A lone tryptophan sits among the leucines, valines and acidic side chains of a mostly helical site on the target, a Rap1a immunity protein domain-containing protein from Pseudomonadota. Facing the site is a 64-residue minibinder with two helices. Every structure and outcome here is computed, and none rests on a binding measurement.

Target sequence: MVLFATPTAADHMYVDTETLSGWCEPYKVGDPGPGPLCAGYINGVADILAHGVPLHAQWACIPHTVSLNELRNLIFLQLDLVVNELDQDSSGGHKNAHIWVAEVLAGAYPCFPPNGE

Starting binder: VISALADLRSRNAKLRALIRELRAEATRLARAANNGEMSEEEFKKRIKEIKEAIRELRREEKAA

Predicted starting complex, target first:
Amino acid sequence: MVLFATPTAADHMYVDTETLSGWCEPYKVGDPGPGPLCAGYINGVADILAHGVPLHAQWACIPHTVSLNELRNLIFLQLDLVVNELDQDSSGGHKNAHIWVAEVLAGAYPCFPPNGE
Amino acid sequence: VISALADLRSRNAKLRALIRELRAEATRLARAANNGEMSEEEFKKRIKEIKEAIRELRREEKAA
Repeated sequence: MVLFATPTAADHMYVDTETLSGWCEPYKVGDPGPGPLCAGYINGVADILAHGVPLHAQWACIPHTVSLNELRNLIFLQLDLVVNELDQDSSGGHKNAHIWVAEVLAGAYPCFPPNGE
Repeated sequence: VISALADLRSRNAKLRALIRELRAEATRLARAANNGEMSEEEFKKRIKEIKEAIRELRREEKAA
């Protein structure tokens, strides 16, 4: 078997962080925006993590008392903090949005220790 | 292999670590505000300061 990695012009990034940021821009200021795309994406990632399924090695221990609105507000805050980075790296440095969201939620709600046993 | 390249990598790693710390602090502030431990006005002020600090660190990273 030959392991051969070739660069391609077509990446398998259905949603990168720049795309998510655009979907969520109205939500960051409390206005209705593109609506279901922003909220649905974040809700989906949060659901997976809340059920104890890691994404790209990110584990989160989200208390059941934490609302989806609180989780989305954390995502909105972090999107606002990195907007310049997203704009600058449009040509090649995009991250998959689900990985980025999982990193944010895992950092906010770490598990101690999730895999040490 | 070149000492200047190793110094540049170390400096950029320190800048990225500082930005990561600022983002973590913003998360802690948001959770504190949600818990009623910080006023909304103080939260907004602290977040504005964090945004400005991250912007300055990004400028330093690019200048290298």

Each variant is built on, and compared with, the best design so far, called the incumbent. All swaps are in the binder, and every residue numbered 70 or above is the target's.

Problem. On the second helix, I54 rests against L81, while R55 grazes N84. What follows from I to N at position 54 and R to H at position 55?

Solution. The pair is predicted to impair binding severely, and no reliable pose emerges. A polar asparagine probably makes a poor cover for L81, though the histidine may contribute.

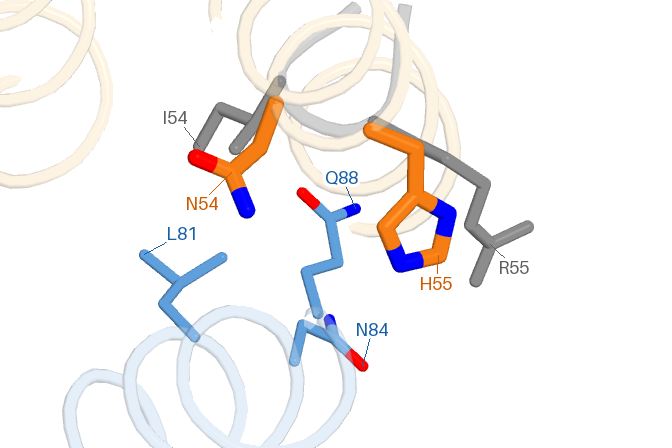
I to N at position 54 and R to H at position 55 near L81 and N84, with old side chains gray, new ones orange and target residues blue. Throughout, dashed lines are the polar contacts of just the one model drawn; the text goes by what most predictions agree on, which may be fewer bonds.

Problem. R23, on the first helix, touches V82 and hydrogen-bonds to Q78, including through the backbone. R58, on the second, forms a salt bridge with E85. How do R to I at position 23 and R to Y at position 58 fare?

Solution. They are predicted to impair binding greatly, leaving the placement uncertain. Isoleucine has no side-chain hydrogen bond to offer and tyrosine no positive charge, so either loss could matter.

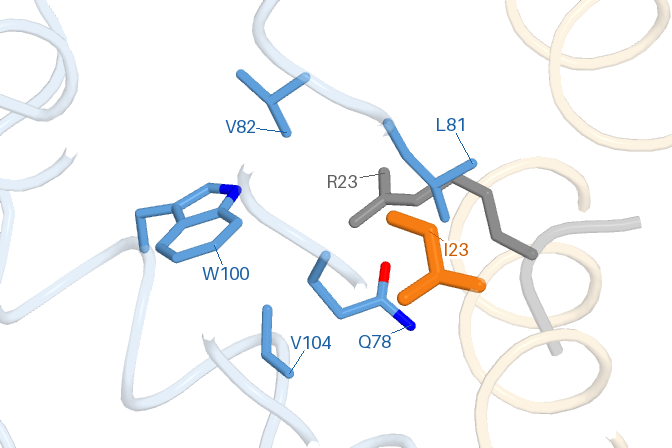
R to I at position 23, with Q78, V82 and W100.

Problem. A26, on the first helix, brushes L77, Q78 and L81; I50, on the second, brushes L81. What about A to V at position 26 with I to A at position 50?

Solution. This variant is predicted to impair binding sharply and cannot be placed with confidence. Valine may crowd the interface, or alanine may leave a gap between the binder's helices.

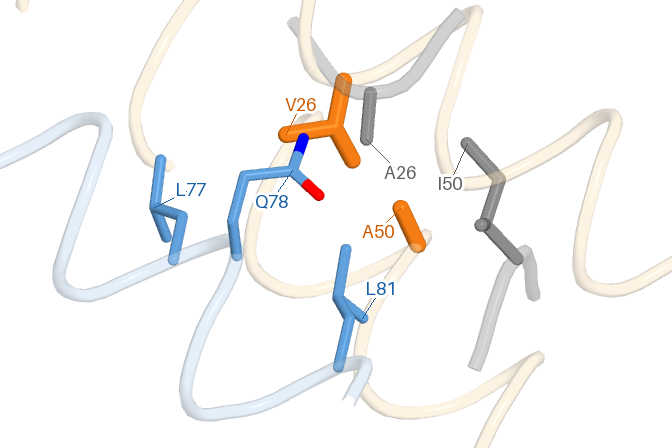
A to V at position 26 and I to A at position 50, near L77, Q78 and L81.

Problem. On the first helix, S10 makes no lasting target contact, while R31 hydrogen-bonds to the backbone of A108 and leans on Y109. What do S to G at position 10 and R to L at position 31 do?

Solution. Together they are predicted to improve binding, and both carry forward in the new incumbent. L31 gives up the hydrogen bond and packs against A108 and Y109, while G10 stays clear. A nonpolar fit to that methyl group and ring is the likelier cause, although neither swap is tried alone.

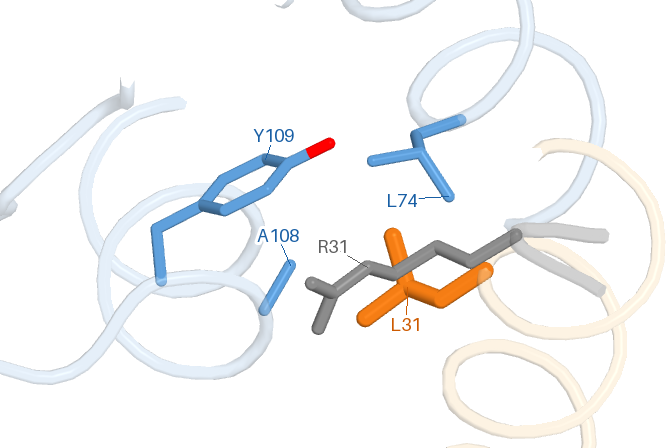
R to L at position 31, beside L74, A108 and Y109.

Problem. K51, on the second helix, pairs with D80 and, like I54, lies against L81. What happens with K to I at position 51 and I to S at position 54?

Solution. The swaps are predicted to impair binding badly, with no dependable pose. Isoleucine cannot form the salt bridge, and small, polar serine would probably leave L81 more exposed.

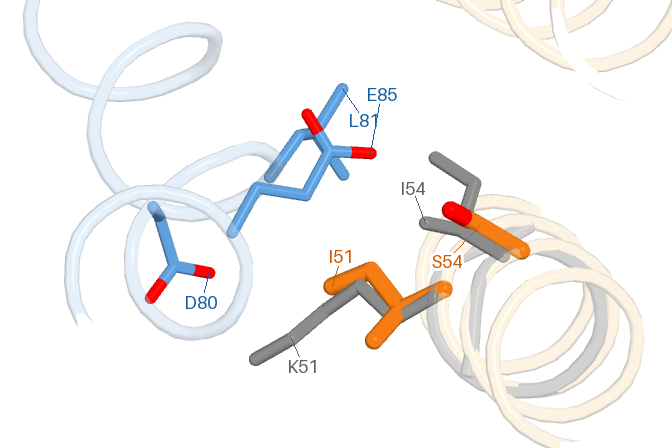
K to I at position 51 and I to S at position 54, overlaid on the incumbent's pose near D80 and L81.

Problem. R23 engages Q78 and V82, and L31 meets A108 and Y109. How does R to M at position 23 work with L to W at position 31?

Solution. The combination is predicted to impair binding heavily, and its docking is uncertain. Methionine offers length without arginine's hydrogen-bond donors, and tryptophan may be too bulky.

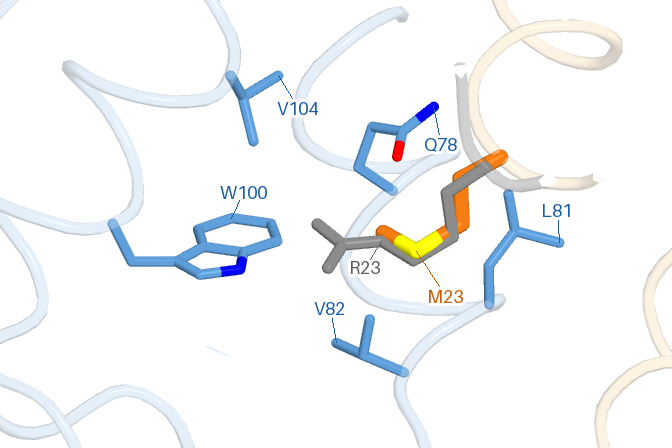
R to M at position 23, with Q78, V82 and W100.

Problem. The same contacts, R23 with Q78 and V82 and L31 with A108 and Y109, are in play. What of R to F at position 23 and L to Y at position 31?

Solution. These two rings are predicted to impair binding severely, without a trustworthy pose. Phenylalanine's side chain cannot hydrogen-bond to Q78, and tyrosine may fit poorly where leucine sits.

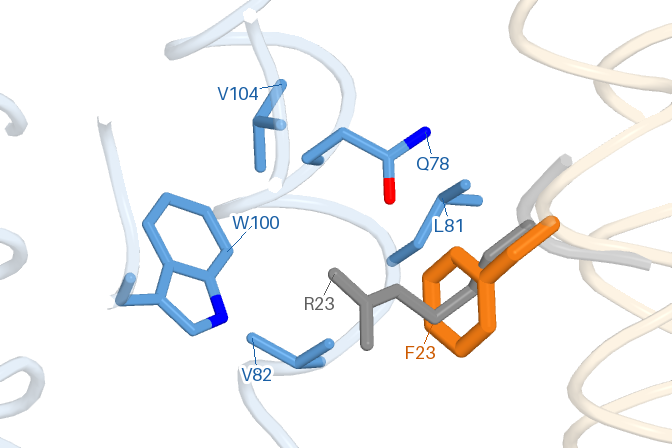
R to F at position 23, overlaid on the incumbent's pose near Q78 and V82.

Problem. A30, on the first helix, skims L74 and L77, while I47, on the second, presses on L77. What results from A to F at position 30 and I to E at position 47?

Solution. Predicted binding is essentially unchanged, so the incumbent stays. F30 spreads over E70, N73, L74 and L77; R23 also gains L81, and T27 gains L74. E47 still touches L77 but brings a negative charge close to D80. Repulsion may cancel the benefit of extra packing.

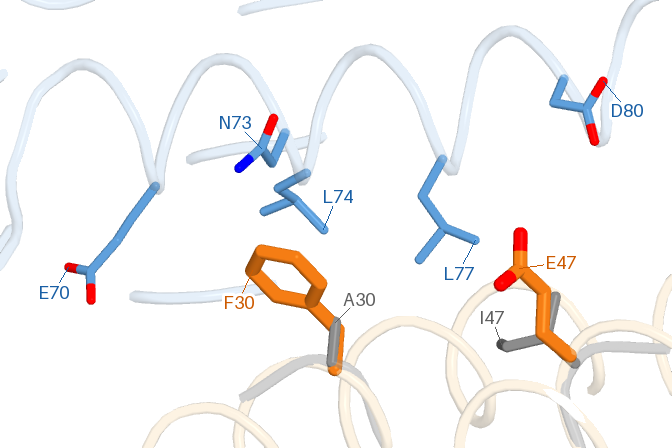
A to F at position 30 and I to E at position 47, among E70, N73, L74, L77 and D80.

Problem. L31 lies on A108 and Y109. In the incumbent, R58 touches E85 and hydrogen-bonds to the backbone of N84. What is the effect of L to E at position 31 and R to K at position 58?

Solution. They are predicted to impair binding greatly, and no convincing pose appears. Lysine keeps the positive charge, so suspicion falls more on placing an acid against a nonpolar patch.

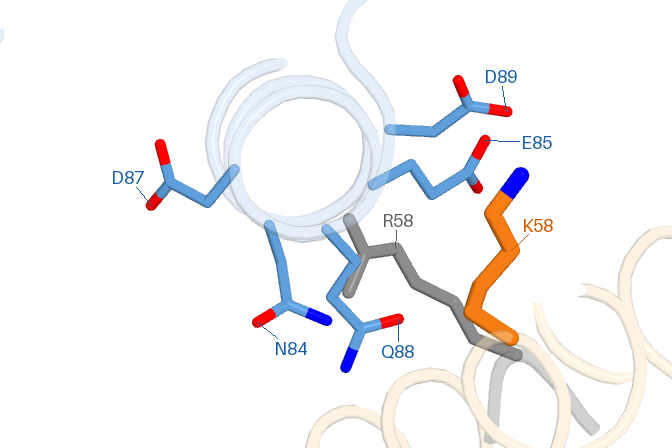
R to K at position 58, near N84, E85 and D87.

Problem. R23 contacts Q78 and V82, whereas I50 only just reaches L81. How do R to A at position 23 and I to F at position 50 compare?

Solution. This variant is predicted to impair binding by a wide margin. A23 keeps the backbone hydrogen bond to Q78 but loses the side-chain bond and the packing. F50 still only grazes L81, and L31 picks up L74. The missing arginine contacts are the most visible explanation.

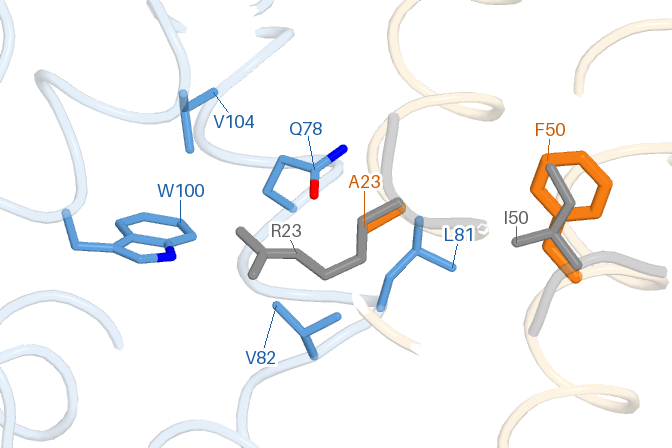
R to A at position 23 and I to F at position 50, with Q78, L81 and V82.

Problem. A26 lightly meets L77, Q78 and L81, and R58 contacts N84 and E85. What comes of A to L at position 26 and R to I at position 58?

Solution. The pair is predicted to impair binding sharply, with placement unresolved. Leucine may lack room at position 26, but these two swaps cannot be separated here.

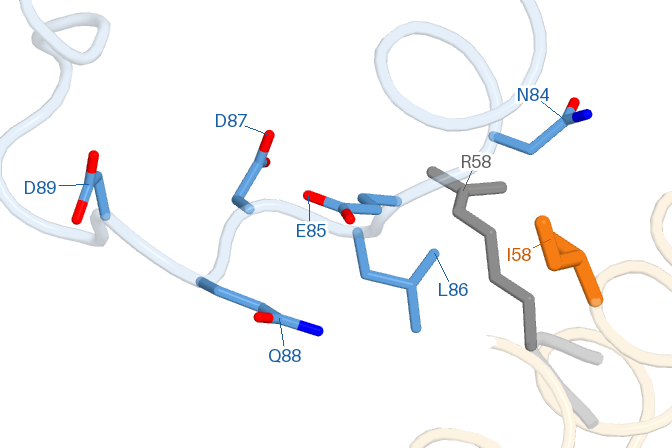
R to I at position 58, near N84 and E85.

Problem. A26 again starts beside L77, Q78 and L81, and R58 against N84 and E85. What about A to Q at position 26 and R to H at position 58?

Solution. They too are predicted to impair binding severely and yield no reliable pose. Valine, leucine and glutamine are all larger than alanine, which suggests crowding at position 26, though each comes with another swap.

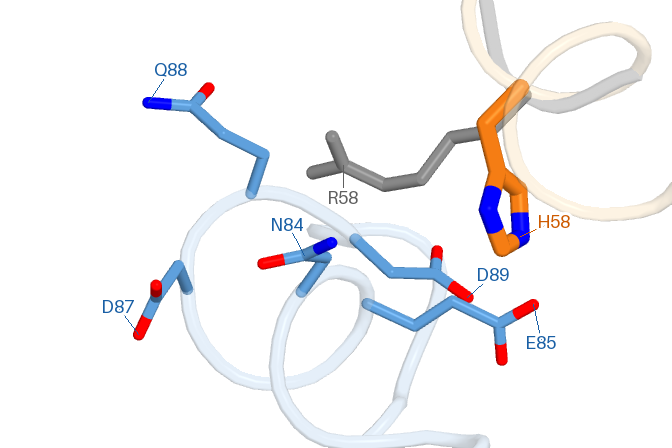
R to H at position 58, overlaid on the incumbent's pose near N84 and E85.

Problem. F43, on the second helix, grazes L77, while R58 meets N84 and E85. What follows from F to Y at position 43 and R to I at position 58?

Solution. Binding is predicted to hold about steady, and the incumbent remains. Y43 still grazes L77, and I58 packs against N84, dropping the hydrogen bond and the E85 contact. Arginine therefore seems dispensable here, pointing to the partner swaps in earlier variants at position 58, especially leucine at position 26.

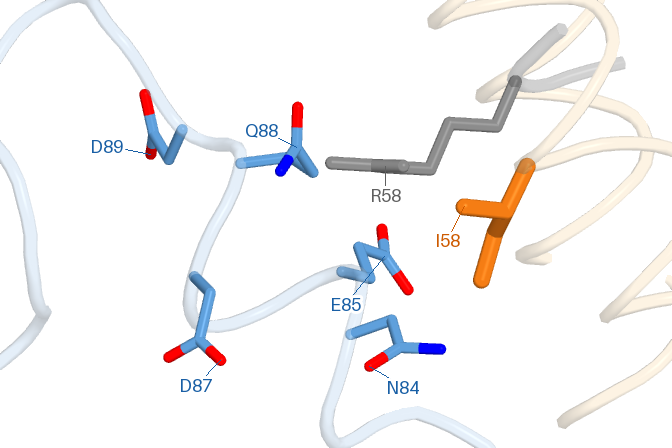
R to I at position 58, with N84, E85 and D87.

Problem. L31 rests on A108 and Y109, and I50 brushes L81. How do L to Y at position 31 and I to F at position 50 fare?

Solution. The two are predicted to impair binding heavily, and the pose is uncertain. R23 is retained, so ring bulk at one or both positions may be costly in itself.

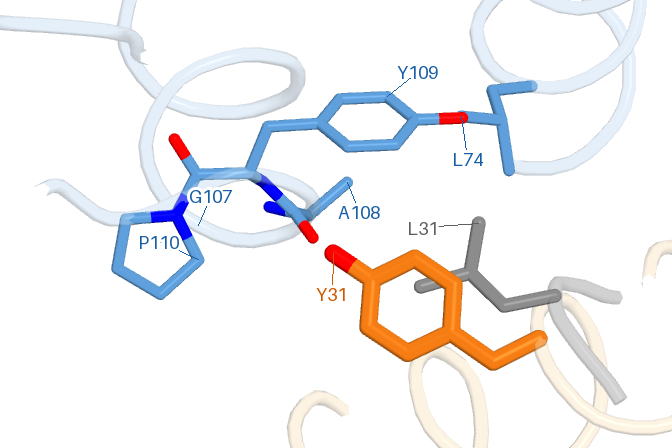
L to Y at position 31, overlaid on the incumbent's pose near A108 and Y109.

Problem. R23 holds Q78 and V82, while I50 skims L81. What do R to Y at position 23 and I to G at position 50 do?

Solution. They are predicted to impair binding badly, with no dependable placement. Tyrosine may not reproduce arginine's bonding geometry, and glycine could loosen the second helix.

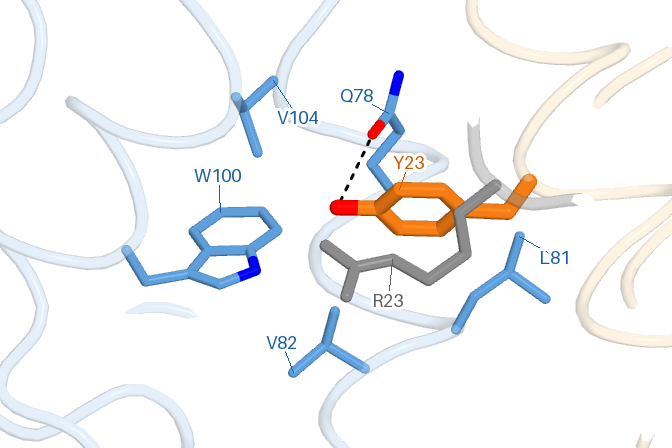
R to Y at position 23, with Q78, V82 and W100.

Problem. A24 and A33, on the first helix, have no persistent target contacts. What is the effect of A to M at position 24 and A to K at position 33?

Solution. Predicted binding hardly moves, and neither swap is kept. M24 just reaches G107 and K33 makes no stable contact, so both probably lie too far out to matter.

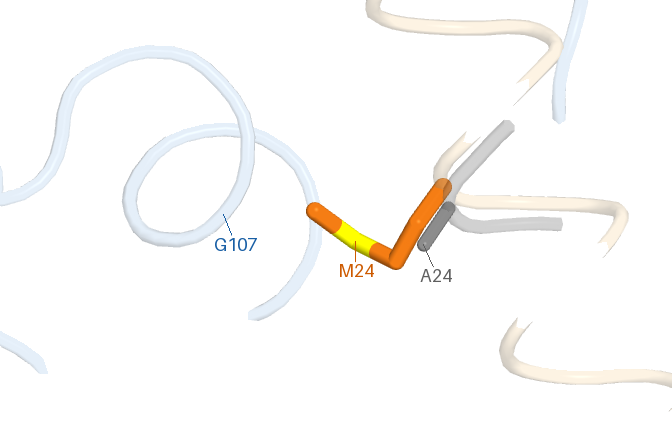
A to M at position 24, near G107.

Problem. V1, at the binder's tip, has no lasting target contact, and A30 skims L74 and L77. What happens with V to Q at position 1 and A to L at position 30?

Solution. This variant is predicted to improve binding and becomes the incumbent. L30 packs against L74 and L77, R23 gains L81, and T27 gains L74, while Q1 stays clear. Leucine probably fills nonpolar space that alanine leaves open, as phenylalanine does, but here without an accompanying acid near D80. The two swaps are not tested separately.

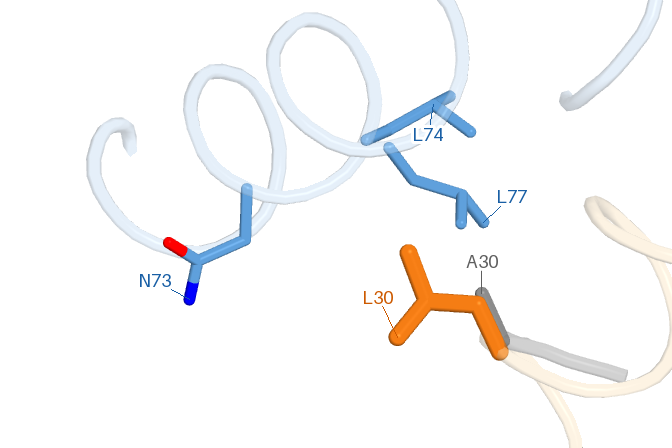
A to L at position 30, beside N73, L74 and L77.

That variant is the best overall, carrying Q1, G10, L30 and L31. It has a confidently modelled interface and is predicted to bind better than the starting design.

Final binder: QISALADLRGRNAKLRALIRELRAEATRLLLAANNGEMSEEEFKKRIKEIKEAIRELRREEKAA

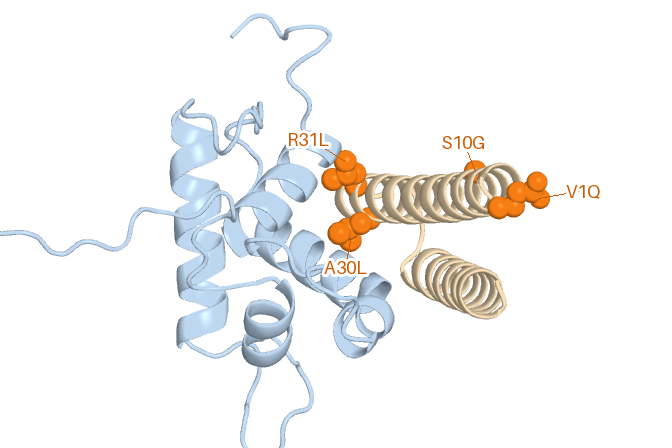
The final complex, with the target pale blue, the binder pale orange and side chains that differ from the start as orange spheres.

For this target, the predictions favor aliphatic cover for its nonpolar surface: L30 on L74 and L77, L31 on Y109, I47 on L77 and I54 on L81. They also favor keeping the polar partners, with R23 and T27 hydrogen-bonding to Q78 and K51 pairing with D80. Every variant lacking R23 fares far worse, whereas position 58, beside E85, appears to accept isoleucine as well as arginine.

Because swaps always come in pairs, the cautions are inferences. The predictions favor keeping alanine at position 26 and isoleucine at position 50, and avoiding large rings or an acid at position 31, small polar residues at position 54, and negative charge near the target's D80.